User: My target is a type-1 fimbrial protein subunit from Cupriavidus metallidurans. Where does this 73-residue minibinder sit on it?

Target: MKHIRTKILATSLLLAALSPTAFAADGTIVFTGEIKGQTCSVAGEGRPAGDFTVVLPNVPSSLLNTGGNIAGNTPFAITLSNCTASLKKAAVYFEAGGNVDAVTGNLNNNAATNGAKNVQIALSNNDGSPIKLGAAYHAQNSKTVDIAGGNATLRYQAQYVATGTASAGLISTTLRYSVVYP

Starting binder: QKKLNSKEEFKFLYKKTTEYKYLQQRYFKTKDPEERKELKEQLIEILKELGYNFDAEKQYKKEEKVLEKDEKQ

Backbone model:
């Protein structure tokens, strides 16, 4: 009778041997930190952040009734502050994307409803020289500025450009950009 | 021309750009040739204050001609 109970204990020991090996650690070490880049804070058009809106004027379609007509030239600026001290120059790279017409170098209208037809948005530098959207950075003609005292201001212009006889309608489009430090 | 720190320059750019947009809308809306001429001169002056150096006079002359043609009876 005593050996029957010993068989039950031996069976329990066998089941314990089939368990996965457990290893109790003495503790956990957590490593945290940050690798910081060399950059500036970016702001534009009264926004203390990099996302902003440029509002072009309402213009009569008669200003845009022949391909190549331009109208509604609108200045906008991107302001850099708190630049890492090693940064000496900056430019904006206007990125390729779904709204960019790489043949004309301009932005397409992407208004969802009642959009104007036969019109694009062109960008130019401070001096009026064109920026070729869809080109690589070095071919785009986006001009550099000096960073002074950790600050810079990059001045641009946007305008309507007719690609034919523009129809009346709404204009809405988007363009991504990044700041580059040549 | 006054040198500004980065906060002052940001406020100046915002103020002048906002003024420009307001006056530019009036420039396209007005049917008074004297008001349009005065607004054109103000718009060109603001562009100079903002530090732009393109031929704004040429651009506004082209627009002015079309707007005046549209306003004939």
């Amino acid at each position: 009778m005593k050996h029957i109970r010993t068989k039950i204990l031996a069976t329990s020991l066998l089941l314990a041997a089939l368990s996965p090996t457990a290893f109790a650690a003495d503790g956990t070490i957590v490593f945290t930190g940050e690798i910081k880049g060399q950059t500036c804070s970016v702001a534009g058009e009264g926004r203390p952040a990099g996302d902003f809106t440029v509002v072009l004027p309402n213009v009569p379609s008669s200003l845009l009734n022949t391909g190549g007509n331009i109208a509604g030239n609108t200045p906008f600026a991107i302001t850099l502050s708190n630049c890492t001290a090693s940064l000496k120059k900056a430019a904006v790279y206007f990125e390729a994307g779904g709204n960019v017409d790489a043949v004309t170098g301009n932005l397409n209208n992407n208004a969802a409803t009642n959009g104007a037809k036969n019109v694009q948005i062109a960008l130019s530098n401070n001096d009026g020289s064109p920026i070729k959207l869809g080109a690589a950075y070095h071919a785009q003609n986006s001009k550099t500025v000096d960073i002074a005292g950790g600050n810079a201001t990059l001045r641009y212009q946007a305008q309507y450009v007719a690609t034919g006889t523009a129809s009346a309608g709404l204009i809405s489009t988007t363009l991504r950009y990044s700041v580059v430090y040549p | 021309q006054k040198k500004l720190n980065s906060k002052e320059e940001f406020k100046f750019l915002y103020k002048k750009t906002t003024e420009y947009k307001y006056l530019q809308q009036r420039y396209f809306k007005t049917k008074d040739p004297e008001e349009r001429k005065e607004l054109k001169e103000q718009l060109i002056e603001i562009l100079k204050e903002l530090g732009y150096n393109f031929d704004a006079e040429k651009q506004y002359k082209k627009e002015e001609k079309v707007l005046e043609k549209d306003e004939k009876q």

Expert: It covers the target's strands around P75 and R155, the loops containing E45, P57, N73 and N126, and a helical patch at S62 and L63. Every structure and binding outcome here comes from computation, with nothing measured. Each variant is compared with the working design, the best so far.

User: What does E8D+F28Y+L47I do to the binder?

Expert: It ranks better and becomes the working design. Y28, in helix 1, keeps phenylalanine's packing against target P57, V59, L63 and G72, reaches P60, and adds a hydrogen bond to the G72 backbone. Binder position 8 still has no steady contact, and I47 rests on target P75 as leucine did. The new hydroxyl is the likeliest contributor, though it is not isolated.

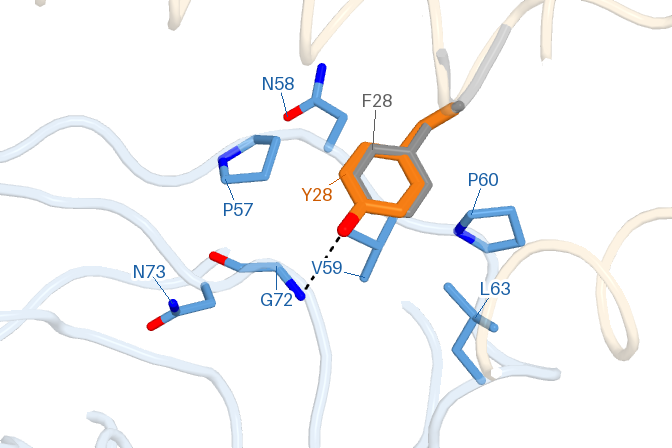
F28Y near target P57, V59, P60, L63 and G72, with the old side chain gray, the new one orange and target residues blue. Only one of the repeated predictions is pictured each time, with dashes for its possible hydrogen bonds; the text follows the consensus of the predictions, so the two can differ.

User: And T17F+L50S?

Expert: Predicted binding is stronger, so both mutations carry forward. Binder T17 only grazed the target, whereas F17 lies against target P75, F76 and A77, plausibly covering nonpolar surface that threonine could not. S50, in helix 2, keeps the backbone hydrogen bond to target R155.

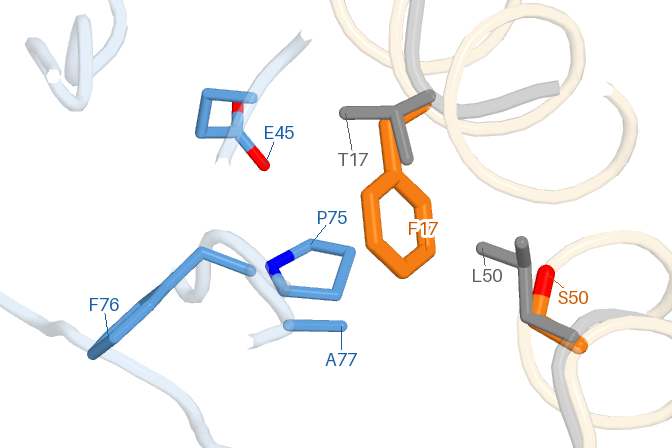
T17F and L50S with target E45, P75, F76 and A77.

User: How does Q24E+Y28F+E63R fare?

Expert: It ranks far worse. Binder E24 loses the hydrogen bond to the target's N73 backbone, perhaps because glutamate lacks the amide donor. F28 and R63 both give up bonds to the target's G72 backbone, and R63's new bonds to I70 and N73 apparently do not compensate. The blame cannot be divided.

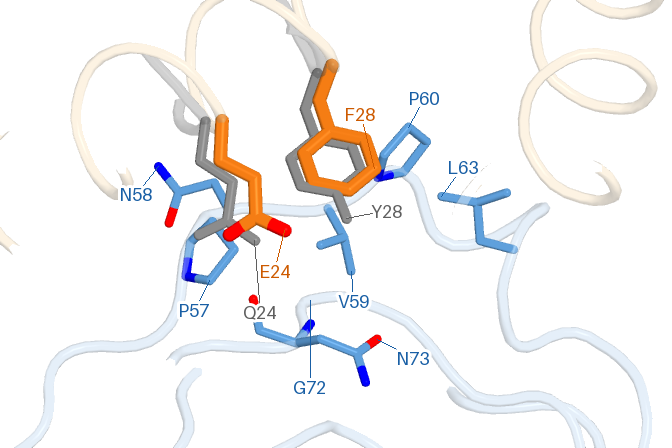
Y28F and Q24E around target P57, G72 and N73.

User: What about S50L+E63Y?

Expert: Predicted affinity decreases. Binder L50 adds contact with target P75, while Y63, in helix 3, trades a hydrogen bond to the target's G72 backbone for one to N73. Binder Y20 also loses its bond to the N73 backbone. Bulk at either position may disturb the fit.

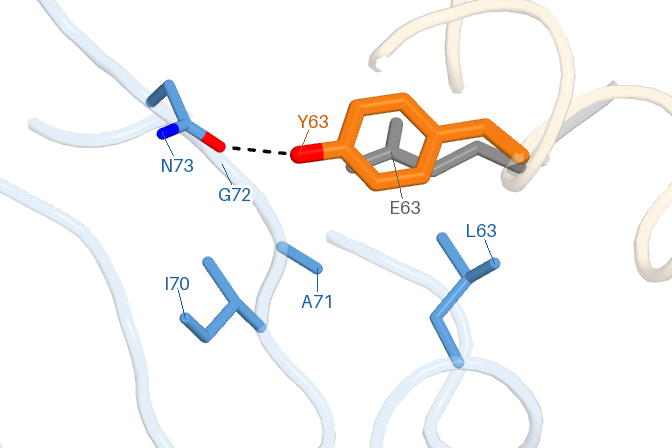
E63Y beside target L63, A71, G72 and N73.

User: What happens with Q24N+V66I?

Expert: The pair is predicted to be tolerated, without gain, and is not kept. Binder N24's shorter amide still touches target P57 and bonds to the N73 backbone. I66 keeps target L63 but leaves S62. Binder K21's salt bridge to target E45 and binder E63's bond to target G72 also disappear, so neither looks essential.

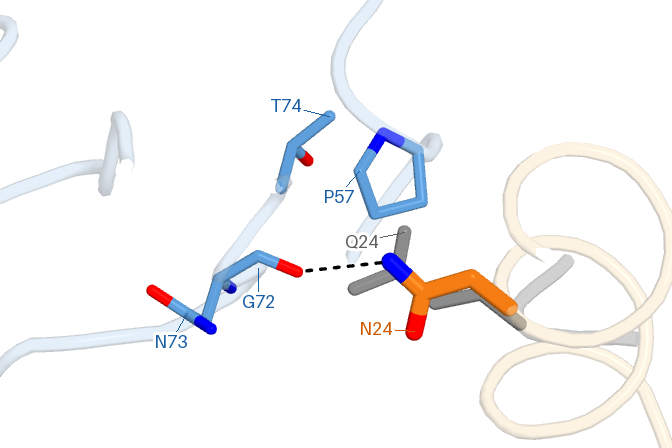
Q24N with target P57, G72, N73 and T74.

User: And F10P+N53S?

Expert: This is predicted to be advantageous and becomes the working design. Binder P10, early in helix 1, keeps target T79 but releases A43 and G46. S53 preserves asparagine's backbone bonds to target N126, and neighboring F54 gains one to the same residue. That loop may sit better, but the contacts do not clearly explain the gain.

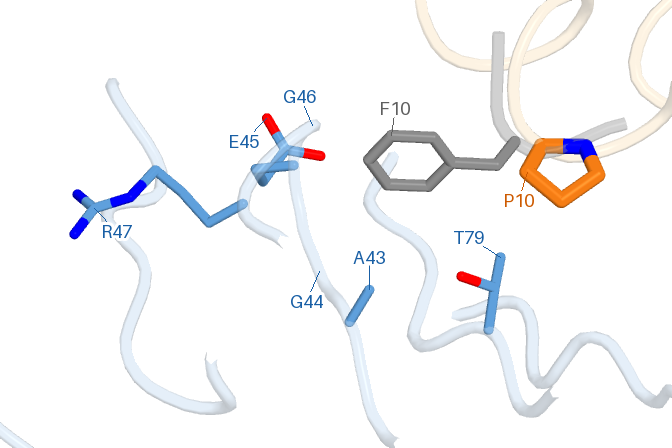
F10P near target A43, G46 and T79.

User: How does K7E+Q24N compare?

Expert: It ranks about the same, leaving the working design unchanged. Binder position 7, in the opening loop, goes from no steady contact to brushing target N151. N24 again preserves glutamine's contacts with target P57 and N73, suggesting either amide serves.

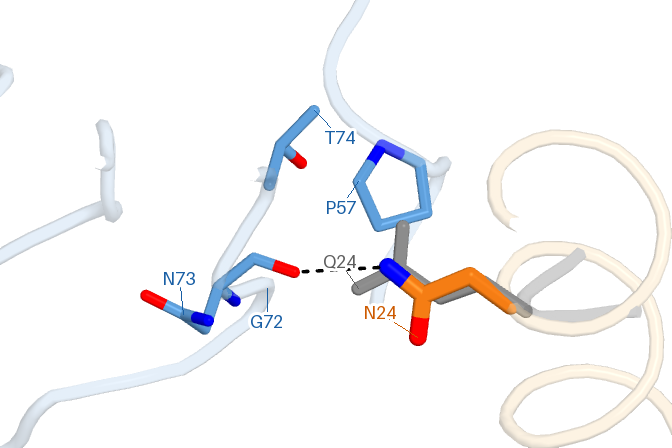
Q24N beside target P57 and N73.

User: What about K7E+A56I?

Expert: Predicted affinity is essentially unchanged. Binder E7 again just skims target N151. I56 reaches target N73, which alanine did not, but binder F54 loses N73 and binder Q25 loses target N58. These changes may cancel out.

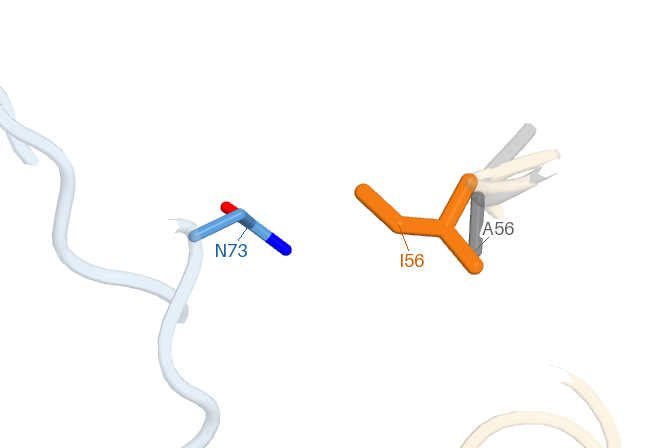
A56I next to target N73.

User: What does K21P+Y52F+D70G do?

Expert: It is expected to hurt, and the binder shifts on the target. Without its hydroxyl, binder F52 loses the bonds to the backbones of target F76 and Y156. P21 loses the salt bridge to target E45 and may distort helix 1, while G70 drops the hydrogen bond to target S62. Any of these could contribute.

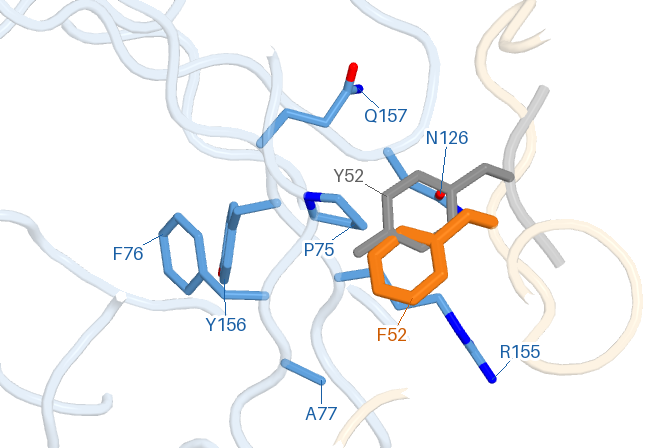
Y52F among target P75, F76, R155 and Y156.

User: And F17T+Q24N+S50M?

Expert: Predicted binding is weaker. Binder T17 gives up the ring's packing on target P75, F76 and A77, and M50's added contact with P75 does not make up for it. N24 keeps its bond to target N73 but leaves P57. Since Q24N appeared harmless before, positions 17 and 50 are the likelier causes.

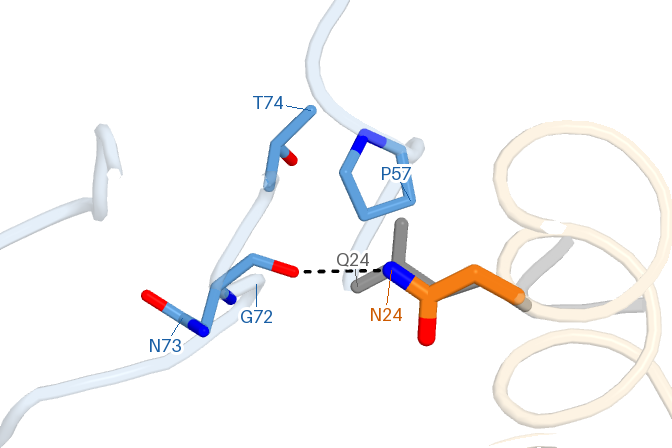
Q24N with target P57, N73 and T74.

User: How does L13R+F17Y fare?

Expert: It ranks worse. Binder R13, replacing a leucine that hardly made contact, forms a salt bridge with target E45 and touches T79. However, Y17 leaves the target's P75–A77 stretch for E45, and binder E9 loses its bonds to target T153 and R155. The hydroxyl may suit that nonpolar patch poorly, or arginine may displace its neighbors.

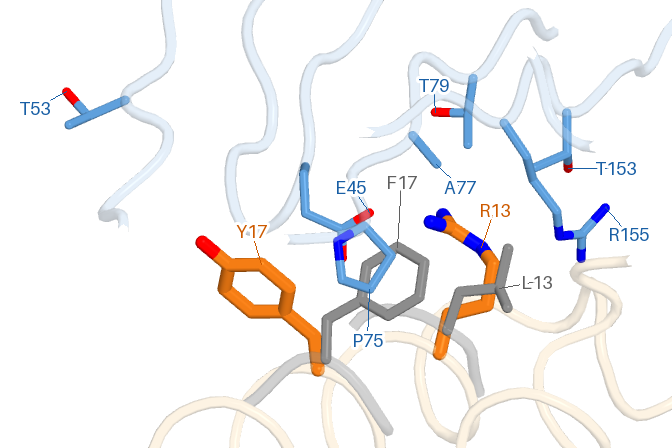
F17Y and L13R near target E45, P75, A77 and T79.

User: What happens with L4I+E9Q+Y52D?

Expert: Predicted affinity decreases sharply. Binder D52 gains a salt bridge to target R155 and a bond to Q157, but abandons tyrosine's packing on P75 and Y156 and its bonds to the target backbone. Uncharged Q9 loses its bonds to target T153 and R155, and I4 loses only a faint touch on R155. A new charge pair seems a poor substitute for the ring, though position 9 may share the blame.

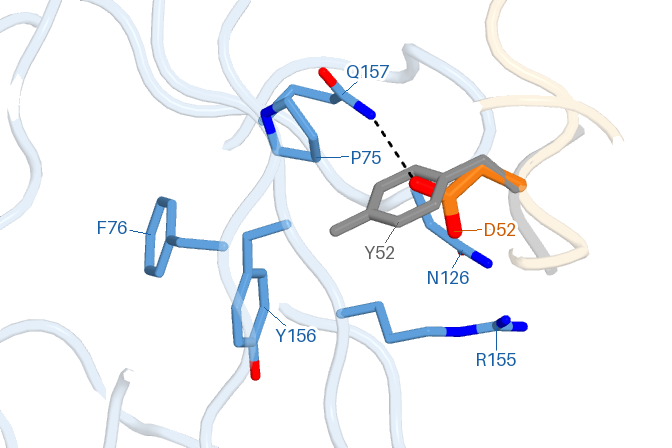
Y52D among target P75, F76, N126, R155, Y156 and Q157.

User: What about K7E+Y14K?

Expert: The ranking barely moves. Binder K14 loses tyrosine's packing on target E45 and G46, and position 7 has no steady contact either way. This edge of the site appears dispensable.

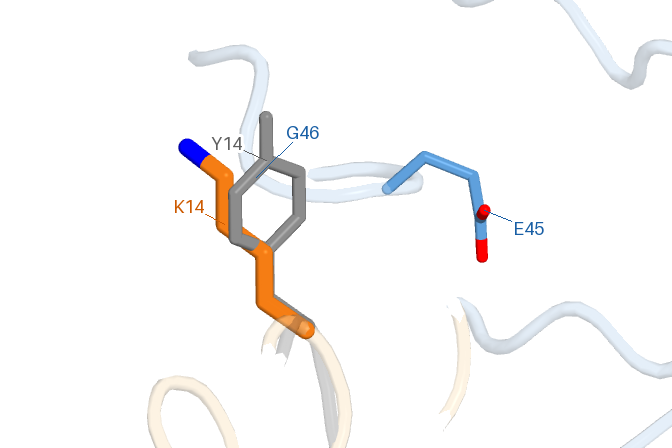
Y14K beside target E45 and G46.

User: And E9K+V66F?

Expert: The combination is predicted to be damaging. Binder K9 loses glutamate's hold on target T153 and R155, although binder D8 takes over the salt bridge. F66 keeps target L63 and loses S62, as isoleucine did without apparent cost. That points toward the charge reversal near R155, without excluding the bulky ring.

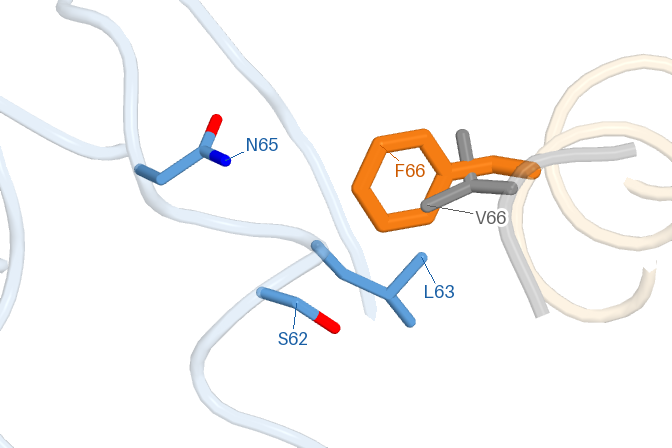
V66F near target S62, L63 and N65.

User: How does K7E+D55N compare?

Expert: Predicted binding stays level. Neither binder loop position makes steady contact before or after, which probably explains why their charges matter little.

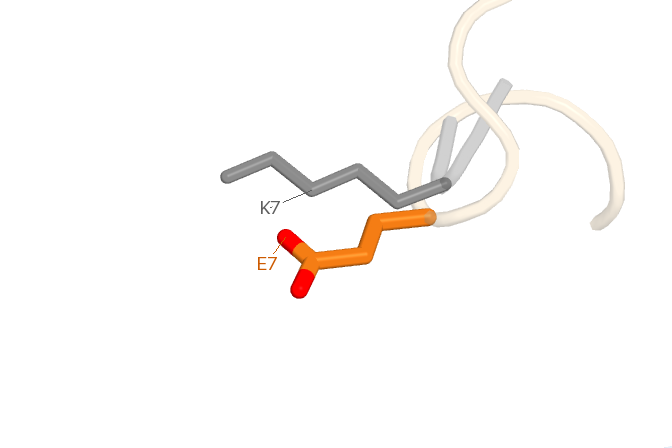
K7E, with no target residue close enough to be drawn.

User: Which design is best overall?

Expert: The one carrying E8D+F10P+T17F+F28Y+L47I+L50S+N53S. It ranks far better than the start, and its interface is confidently predicted.

Final binder: QKKLNSKDEPKFLYKKFTEYKYLQQRYYKTKDPEERKELKEQLIEIIKESGYSFDAEKQYKKEEKVLEKDEKQ

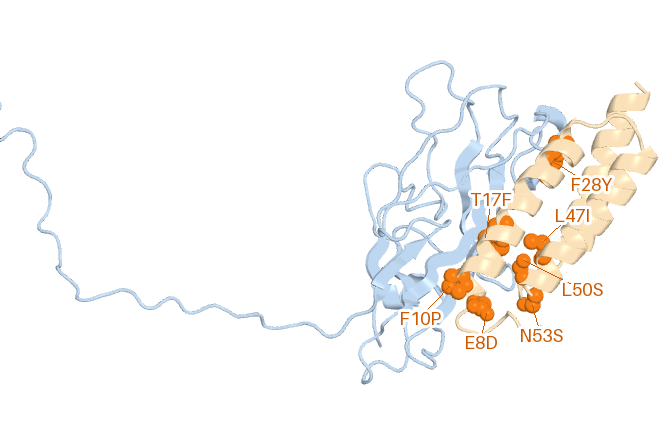
The whole final complex, with the target pale blue, the binder pale orange and side chains that differ from the start as orange spheres.

User: What does this target want from a binder?

Expert: The predictions favor aromatic packing combined with hydrogen bonds to the target's backbone, though mutations came in groups, so individual roles are inferred. Binder F17 covers target P75–A77, Y28 packs by target P57 while bonding to G72, and Y52 lies against target P75 and R155 while bonding to F76 and Y156.

Around these, they favor an acid at binder position 9 for target R155, an amide at 24 for target N73, and glutamate at 63. Proline at 10 and serines at 50 and 53 belong to improved variants, with the serines bonding through their backbones. Binder positions 7, 14, 55 and 56 look permissive.

Changes to avoid, going by the lower-ranked variants, include replacing F17, Y28 or Y52, even with similar rings, removing the charge at 9, and placing an acid at 24, proline at 21, or bulkier side chains at 50 and 63.